User: What chemical problem does this site on Paenibacillus spermidine synthase pose?

Expert: It is mostly loops, with acidic and basic side chains scattered among small nonpolar patches. A binder must cover those patches while accommodating the charges, here using the helices of a 93-residue minibinder. All structures and outcomes that follow are computed predictions, with no binding measured.

Target: MRVLYEAAAEEGRDGFVVGDVNELYGEKGNFRVLQFSDAAVQGVMDLDDPQRVVFEYPLAIVHLLTHNRPRLERVFQIGHGIGTIAGHCRGARFKTAEIDERIVRASERYFGCSGASVAIGDGRRILESEEAETYDAIVMDAFTDSGLPRHLATDRFFAMAASKLEADGMIVLNVTGKGHGDRQIGALYATLREAFSCVSAFMLPAERASEARNVLLAGRNRRIDWRTREIAGFIPFEPVPGHIITEDREE

Starting binder: MASIYALRRRFRRITRRAEKRGSEKAEEFLDFFDEDYLELMQLFSQAMEYIDKNGDPEKIEKLLKRIQKLYKMFKKEAEEIEEEFEEEEREER

Modelled complex:
Amino acid sequence: MRVLYEAAAEEGRDGFVVGDVNELYGEKGNFRVLQFSDAAVQGVMDLDDPQRVVFEYPLAIVHLLTHNRPRLERVFQIGHGIGTIAGHCRGARFKTAEIDERIVRASERYFGCSGASVAIGDGRRILESEEAETYDAIVMDAFTDSGLPRHLATDRFFAMAASKLEADGMIVLNVTGKGHGDRQIGALYATLREAFSCVSAFMLPAERASEARNVLLAGRNRRIDWRTREIAGFIPFEPVPGHIITEDREE
Amino acid sequence: MASIYALRRRFRRITRRAEKRGSEKAEEFLDFFDEDYLELMQLFSQAMEYIDKNGDPEKIEKLLKRIQKLYKMFKKEAEEIEEEFEEEEREER
């Protein structure tokens, strides 16, 4: 890796690296990556084709939003990354909450993504200040090396998030987990079902049951549809429902 | 199956190119994708879960045989459309 920028870990903020690599997950090429110190890659740009969406999950998220909301106009996003989701969904106006200003600056300097629509701060607090029934969709891409922060995963959080959506609006979470038997995925699934009458789960296939992979959880008060060829290789699955995640400190 | 990650990338690459092309072989591959790819990946996921949980060997064998059948179909469809892509490249030279 040719390191371009390094942000040190600090209290409440993960460290991360921006660098160039000539291979990513078995694909040879010229890639610029933003990754956390545990080597989890959070964003990638193909330097030979900067308009390419390299990872599957931004494609799948945009498909779920646009297929279920033909007039997708306003999206609230928690977690900025390098701005790939917003950049691939240019017909909609994004307001993004990002807690680490260094991520936004890196996205602008090294990935060419404007930070103009990004508010710096905690995603829950910023969303709480939004007017009711304002957004067509909410996107959760706030994954860290420790998983989804607990305060963004509670029944109260999802009830509040639902109040900021228009009647047929939807929420989509990008998380990492093991699929069917993952306790955190099961808890998120059960907790989302407290706020939304229809919840669908999708995962990228993996070779081992114990292997972590991208999982998308979508919540809506109407049927959630998708097309197999448009969801970038994600497959639907039924999580084993777990406990409800509450503001009390249960796991 | 050699690697599910390589398989996912191959499917995504071929599907994207096939949708733009619109040829008869492209439509055949897209029909396979719509009808059988999902089944293949769900069967694979089920088999991995049974193996991980020390499941019934006879059930695992049946799943693997169905997976093998679908994988053979994938290889055939993928090879046919990829050959069409290669011929297209030769004509552009």

User: What does D52→E do, in the binder's second helix?

Expert: It is predicted to be harmless, but no improvement. The longer acid keeps aspartate's contact with target A209 and adds a hydrogen bond to that residue's backbone, to no evident benefit. The parent sequence stays.

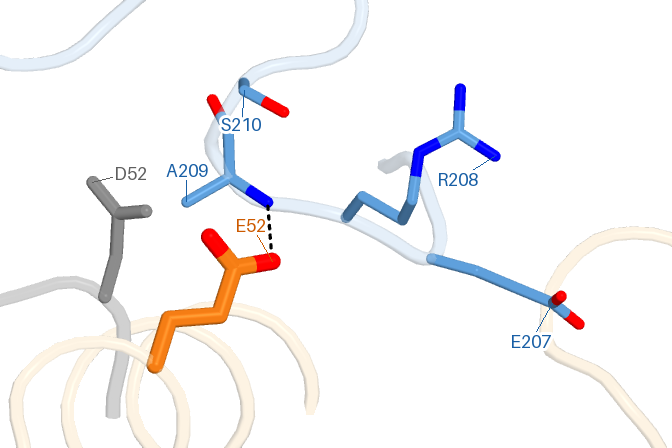
D52→E near target E207 to S210, with the old side chain gray, the new one orange and target residues blue. Here and below, any dashes link polar atoms that lie close in one sampled model; a bond that most other predictions lack is treated as absent in the text.

User: What about I4→H + Q42→A?

Expert: The pair is expected to hurt and is dropped. In the first helix, I4 lies against target P205, A206 and E207; in the second, Q42 touches target I235 and hydrogen-bonds to the P236 backbone. The variant cannot be placed reliably, and either swap could be responsible.

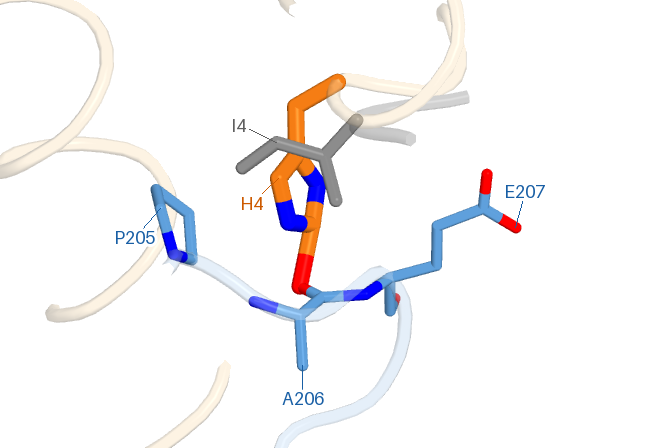
I4→H beside target P205, A206 and E207.

User: And Q42→F?

Expert: Predicted binding is weaker, so glutamine stays. Phenylalanine cannot donate the hydrogen bond to target P236, and its ring may fit poorly, but the binder's position is too uncertain to tell.

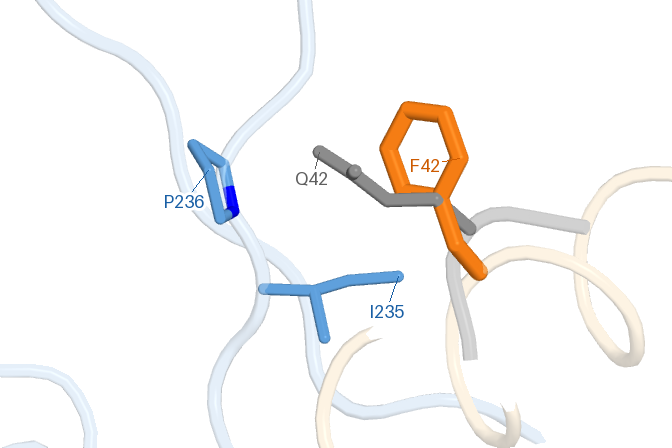
Q42→F beside target I235 and P236.

User: How does R16→Y fare, in the first helix?

Expert: The modelled interaction gets stronger, and Y16 enters the parent sequence. Arginine has no lasting contact, whereas tyrosine rests against target D49 and R52 and hydrogen-bonds to D49. A neutral ring with a hydroxyl plausibly suits these opposite charges. Binder R9 also gains a salt bridge to target E27, though it and binder R12 lose hydrogen bonds to the target's backbone.

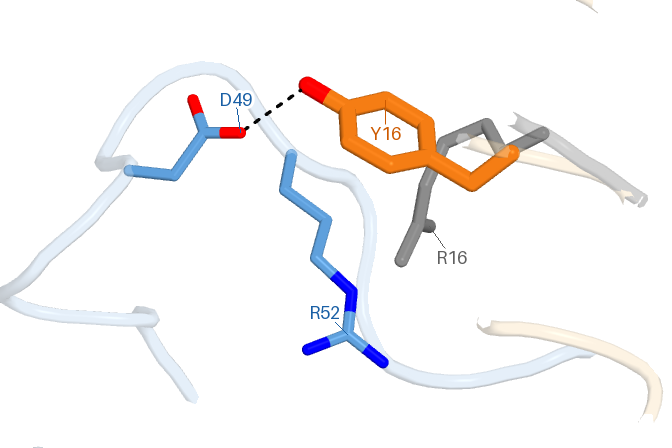
R16→Y near target D49 and R52, with the old binder superimposed on the new pose.

User: What happens with L38→H, in the second helix?

Expert: It is predicted to boost binding and is kept. Leucine touches target T228 and I235, histidine only T228, and binder R8 loses its hold on target P205. These contacts don't explain the gain.

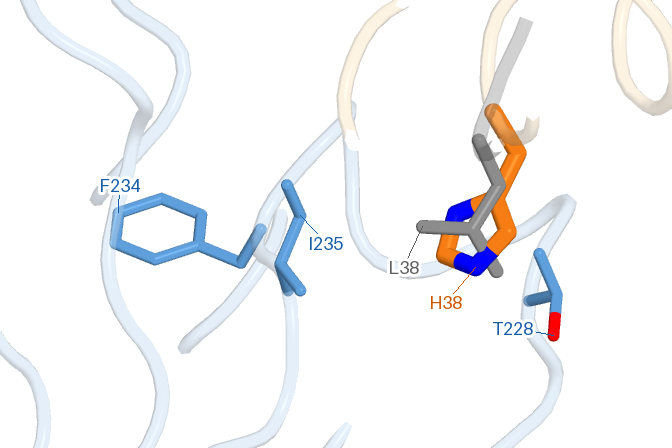
L38→H among target T228, F234 and I235.

User: Does R9→K + E49→W change things?

Expert: This trial is predicted to be harmful and is discarded. Binder R9 reaches target Y25, E27, V54 and E56, while lysine retains just the salt bridge to E27. Binder W49 meets target H180 more fully than glutamate does. Losing arginine's broad hydrogen-bonding group may be the cost, although neither swap is isolated.

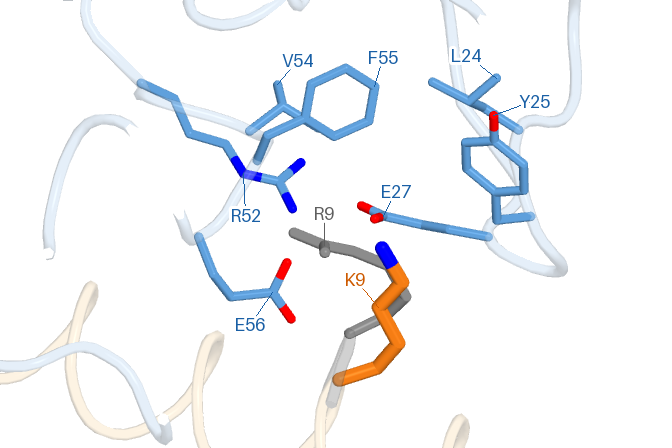
R9→K near target Y25, E27, V54 and E56.

User: What about I4→V?

Expert: It is expected to hurt, so I4 stays in the parent sequence. The smaller valine keeps the contacts with target P205 and E207, including the backbone hydrogen bond, and adds A206. Nothing there accounts for the decline.

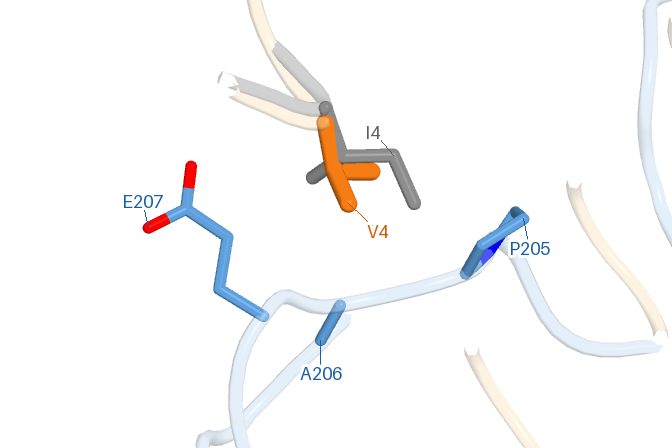
I4→V against target P205, A206 and E207.

User: How does D52→E do on the current parent sequence?

Expert: Here it is predicted to diminish binding, and is left out. Glutamate still touches target A209 and adds hydrogen bonds to the backbone of A209 and S210, so extra hydrogen bonds alone are a poor guide.

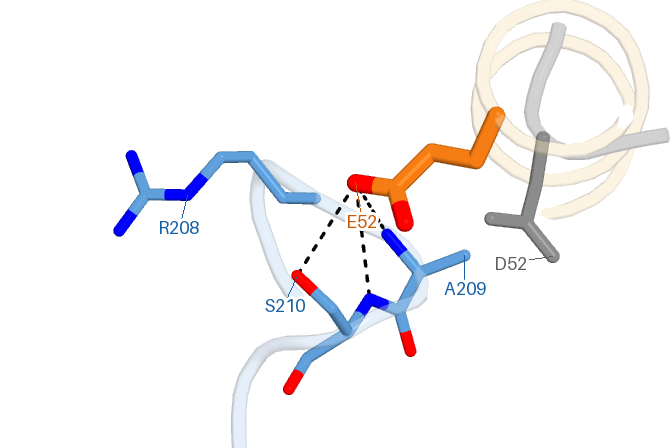
D52→E near target R208, A209 and S210.

User: And Y5→R + D34→A?

Expert: Predicted binding is much stronger, and both swaps are carried forward. In the first helix, Y5 touches target E207 and hydrogen-bonds to E211; arginine forms a salt bridge with E211, a backbone hydrogen bond with E207 and a contact with target Y25. In the second, alanine lies against target R229 as aspartate does. Binder H38 also reaches target I235, while binder R9 trades its salt bridge to target E27 for a hydrogen bond to the Y25 backbone. The new charge pairing is a plausible cause, but the credit cannot be divided.

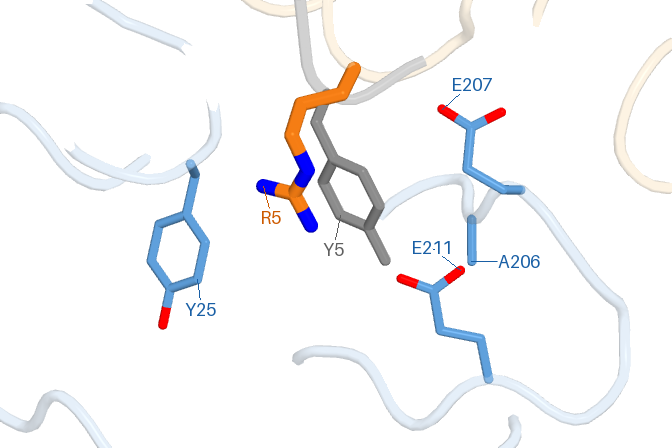
Y5→R among target Y25, E207 and E211.

User: What comes of M48→A + D52→E?

Expert: The modelled interaction is essentially unchanged, and the parent sequence stands. Methionine in the second helix leans on target E207, whereas alanine only grazes E207 to A209. Either acid at binder position 52 touches target A209. Methionine's bulk seems dispensable, unless the swaps offset each other.

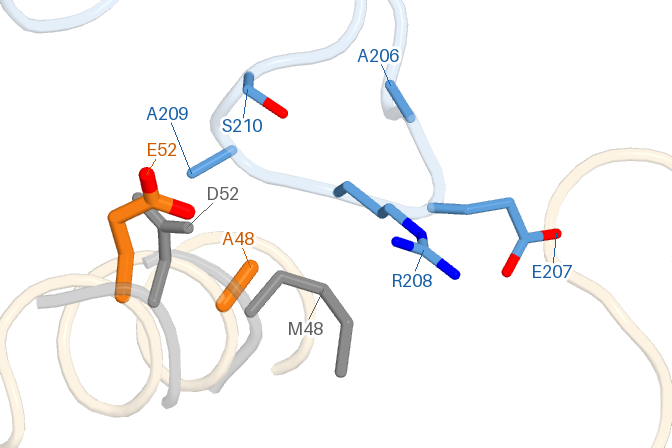
M48→A + D52→E along target A206 to S210.

User: What about R12→K + Y16→I?

Expert: Together they are predicted to diminish binding sharply, and neither is kept. Lysine preserves arginine's contact with target E56 and hydrogen-bonds to the V54 backbone, but sits near the positive target R52. Isoleucine loses tyrosine's contacts with target D49 and R52, merely brushing L59. Charge repulsion and the missing ring and hydroxyl could all contribute.

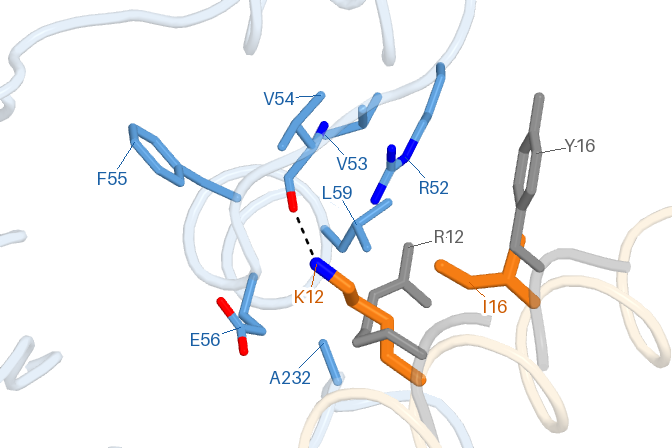
R12→K + Y16→I near target R52, V54, E56 and L59.

User: And R12→N on its own?

Expert: The modelled interaction gets weaker, so R12 remains. Asparagine hydrogen-bonds to target E56, but is short and neutral. Arginine's reach and positive charge probably suit that acid better.

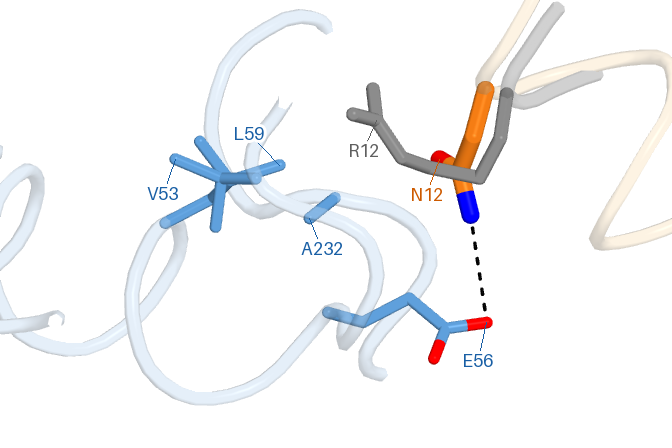
R12→N near target V53, E56, L59 and A232.

User: How does I4→V + T15→L turn out?

Expert: The pair is predicted to be helpful and joins the parent sequence. Valine reproduces isoleucine's contacts with target P205 to E207. In the first helix, leucine lightly meets target R229, where threonine has no consistent partner. Binder F44 also replaces M48 against target E207. Since valine alone is expected to hurt in an earlier parent sequence, leucine may be responsible, perhaps by favoring the helix, but it is never tested separately.

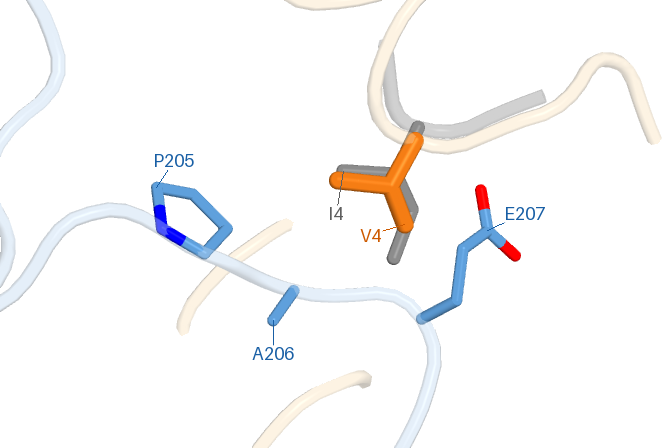
I4→V beside target P205, A206 and E207.

User: What does R9→Q + D52→E do?

Expert: Predicted binding holds about level, and the swaps are not adopted. Glutamine keeps arginine's hydrogen bond to the target Y25 backbone but loses its contacts with G26 and E27. Binder E52 touches target A209 as aspartate does, and binder D31 gains a salt bridge to target R227. A positive charge at position 9 may be optional in this setting.

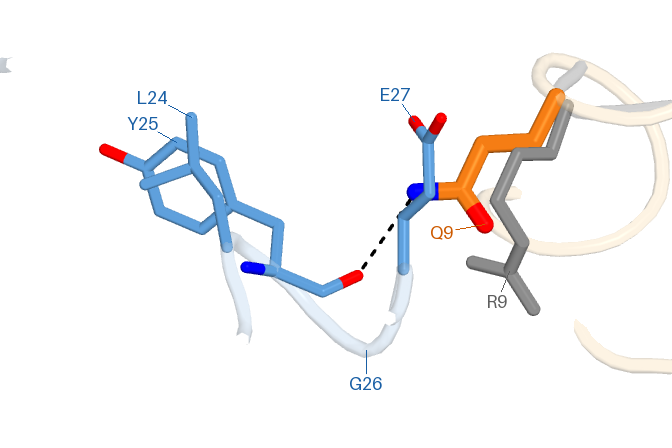
R9→Q beside target L24 to E27.

User: Which design comes out best overall?

Expert: The one carrying I4→V + Y5→R + T15→L + R16→Y + D34→A + L38→H. Its interface is confidently modelled, and its predicted binding is far stronger than the starting design's.

Final binder: MASVRALRRRFRRILYRAEKRGSEKAEEFLDFFAEDYHELMQLFSQAMEYIDKNGDPEKIEKLLKRIQKLYKMFKKEAEEIEEEFEEEEREER

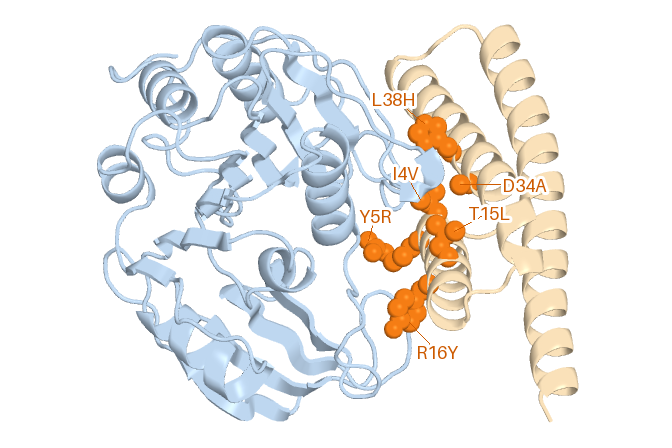
The final complex, with the target pale blue, the binder pale orange and side chains that differ from the start as orange spheres.

User: So what does this target want from a binder?

Expert: Along the first helix, the predictions favor an aliphatic residue at 4 against target P205 to E207, arginines at 5, 8 and 12 facing target E211 and E56, and tyrosine at 16 against target D49 and R52. Position 9 appears to suit a hydrogen-bond donor that reaches the target Y25 backbone.

Along the second helix, they favor H38 and Q42 by target I235. The best model also surrounds target R229 with binder L30, A34 and the acids E27 and D31, though these are not tested individually. Alanine at 34 and leucine at 15 are supported only as parts of pairs.

The predictions argue against phenylalanine at 42, asparagine at 12 and especially lysine at 12 combined with isoleucine at 16. The pairs I4→H + Q42→A and R9→K + E49→W are also disfavored, and lengthening the acid at 52 brings no predicted gain.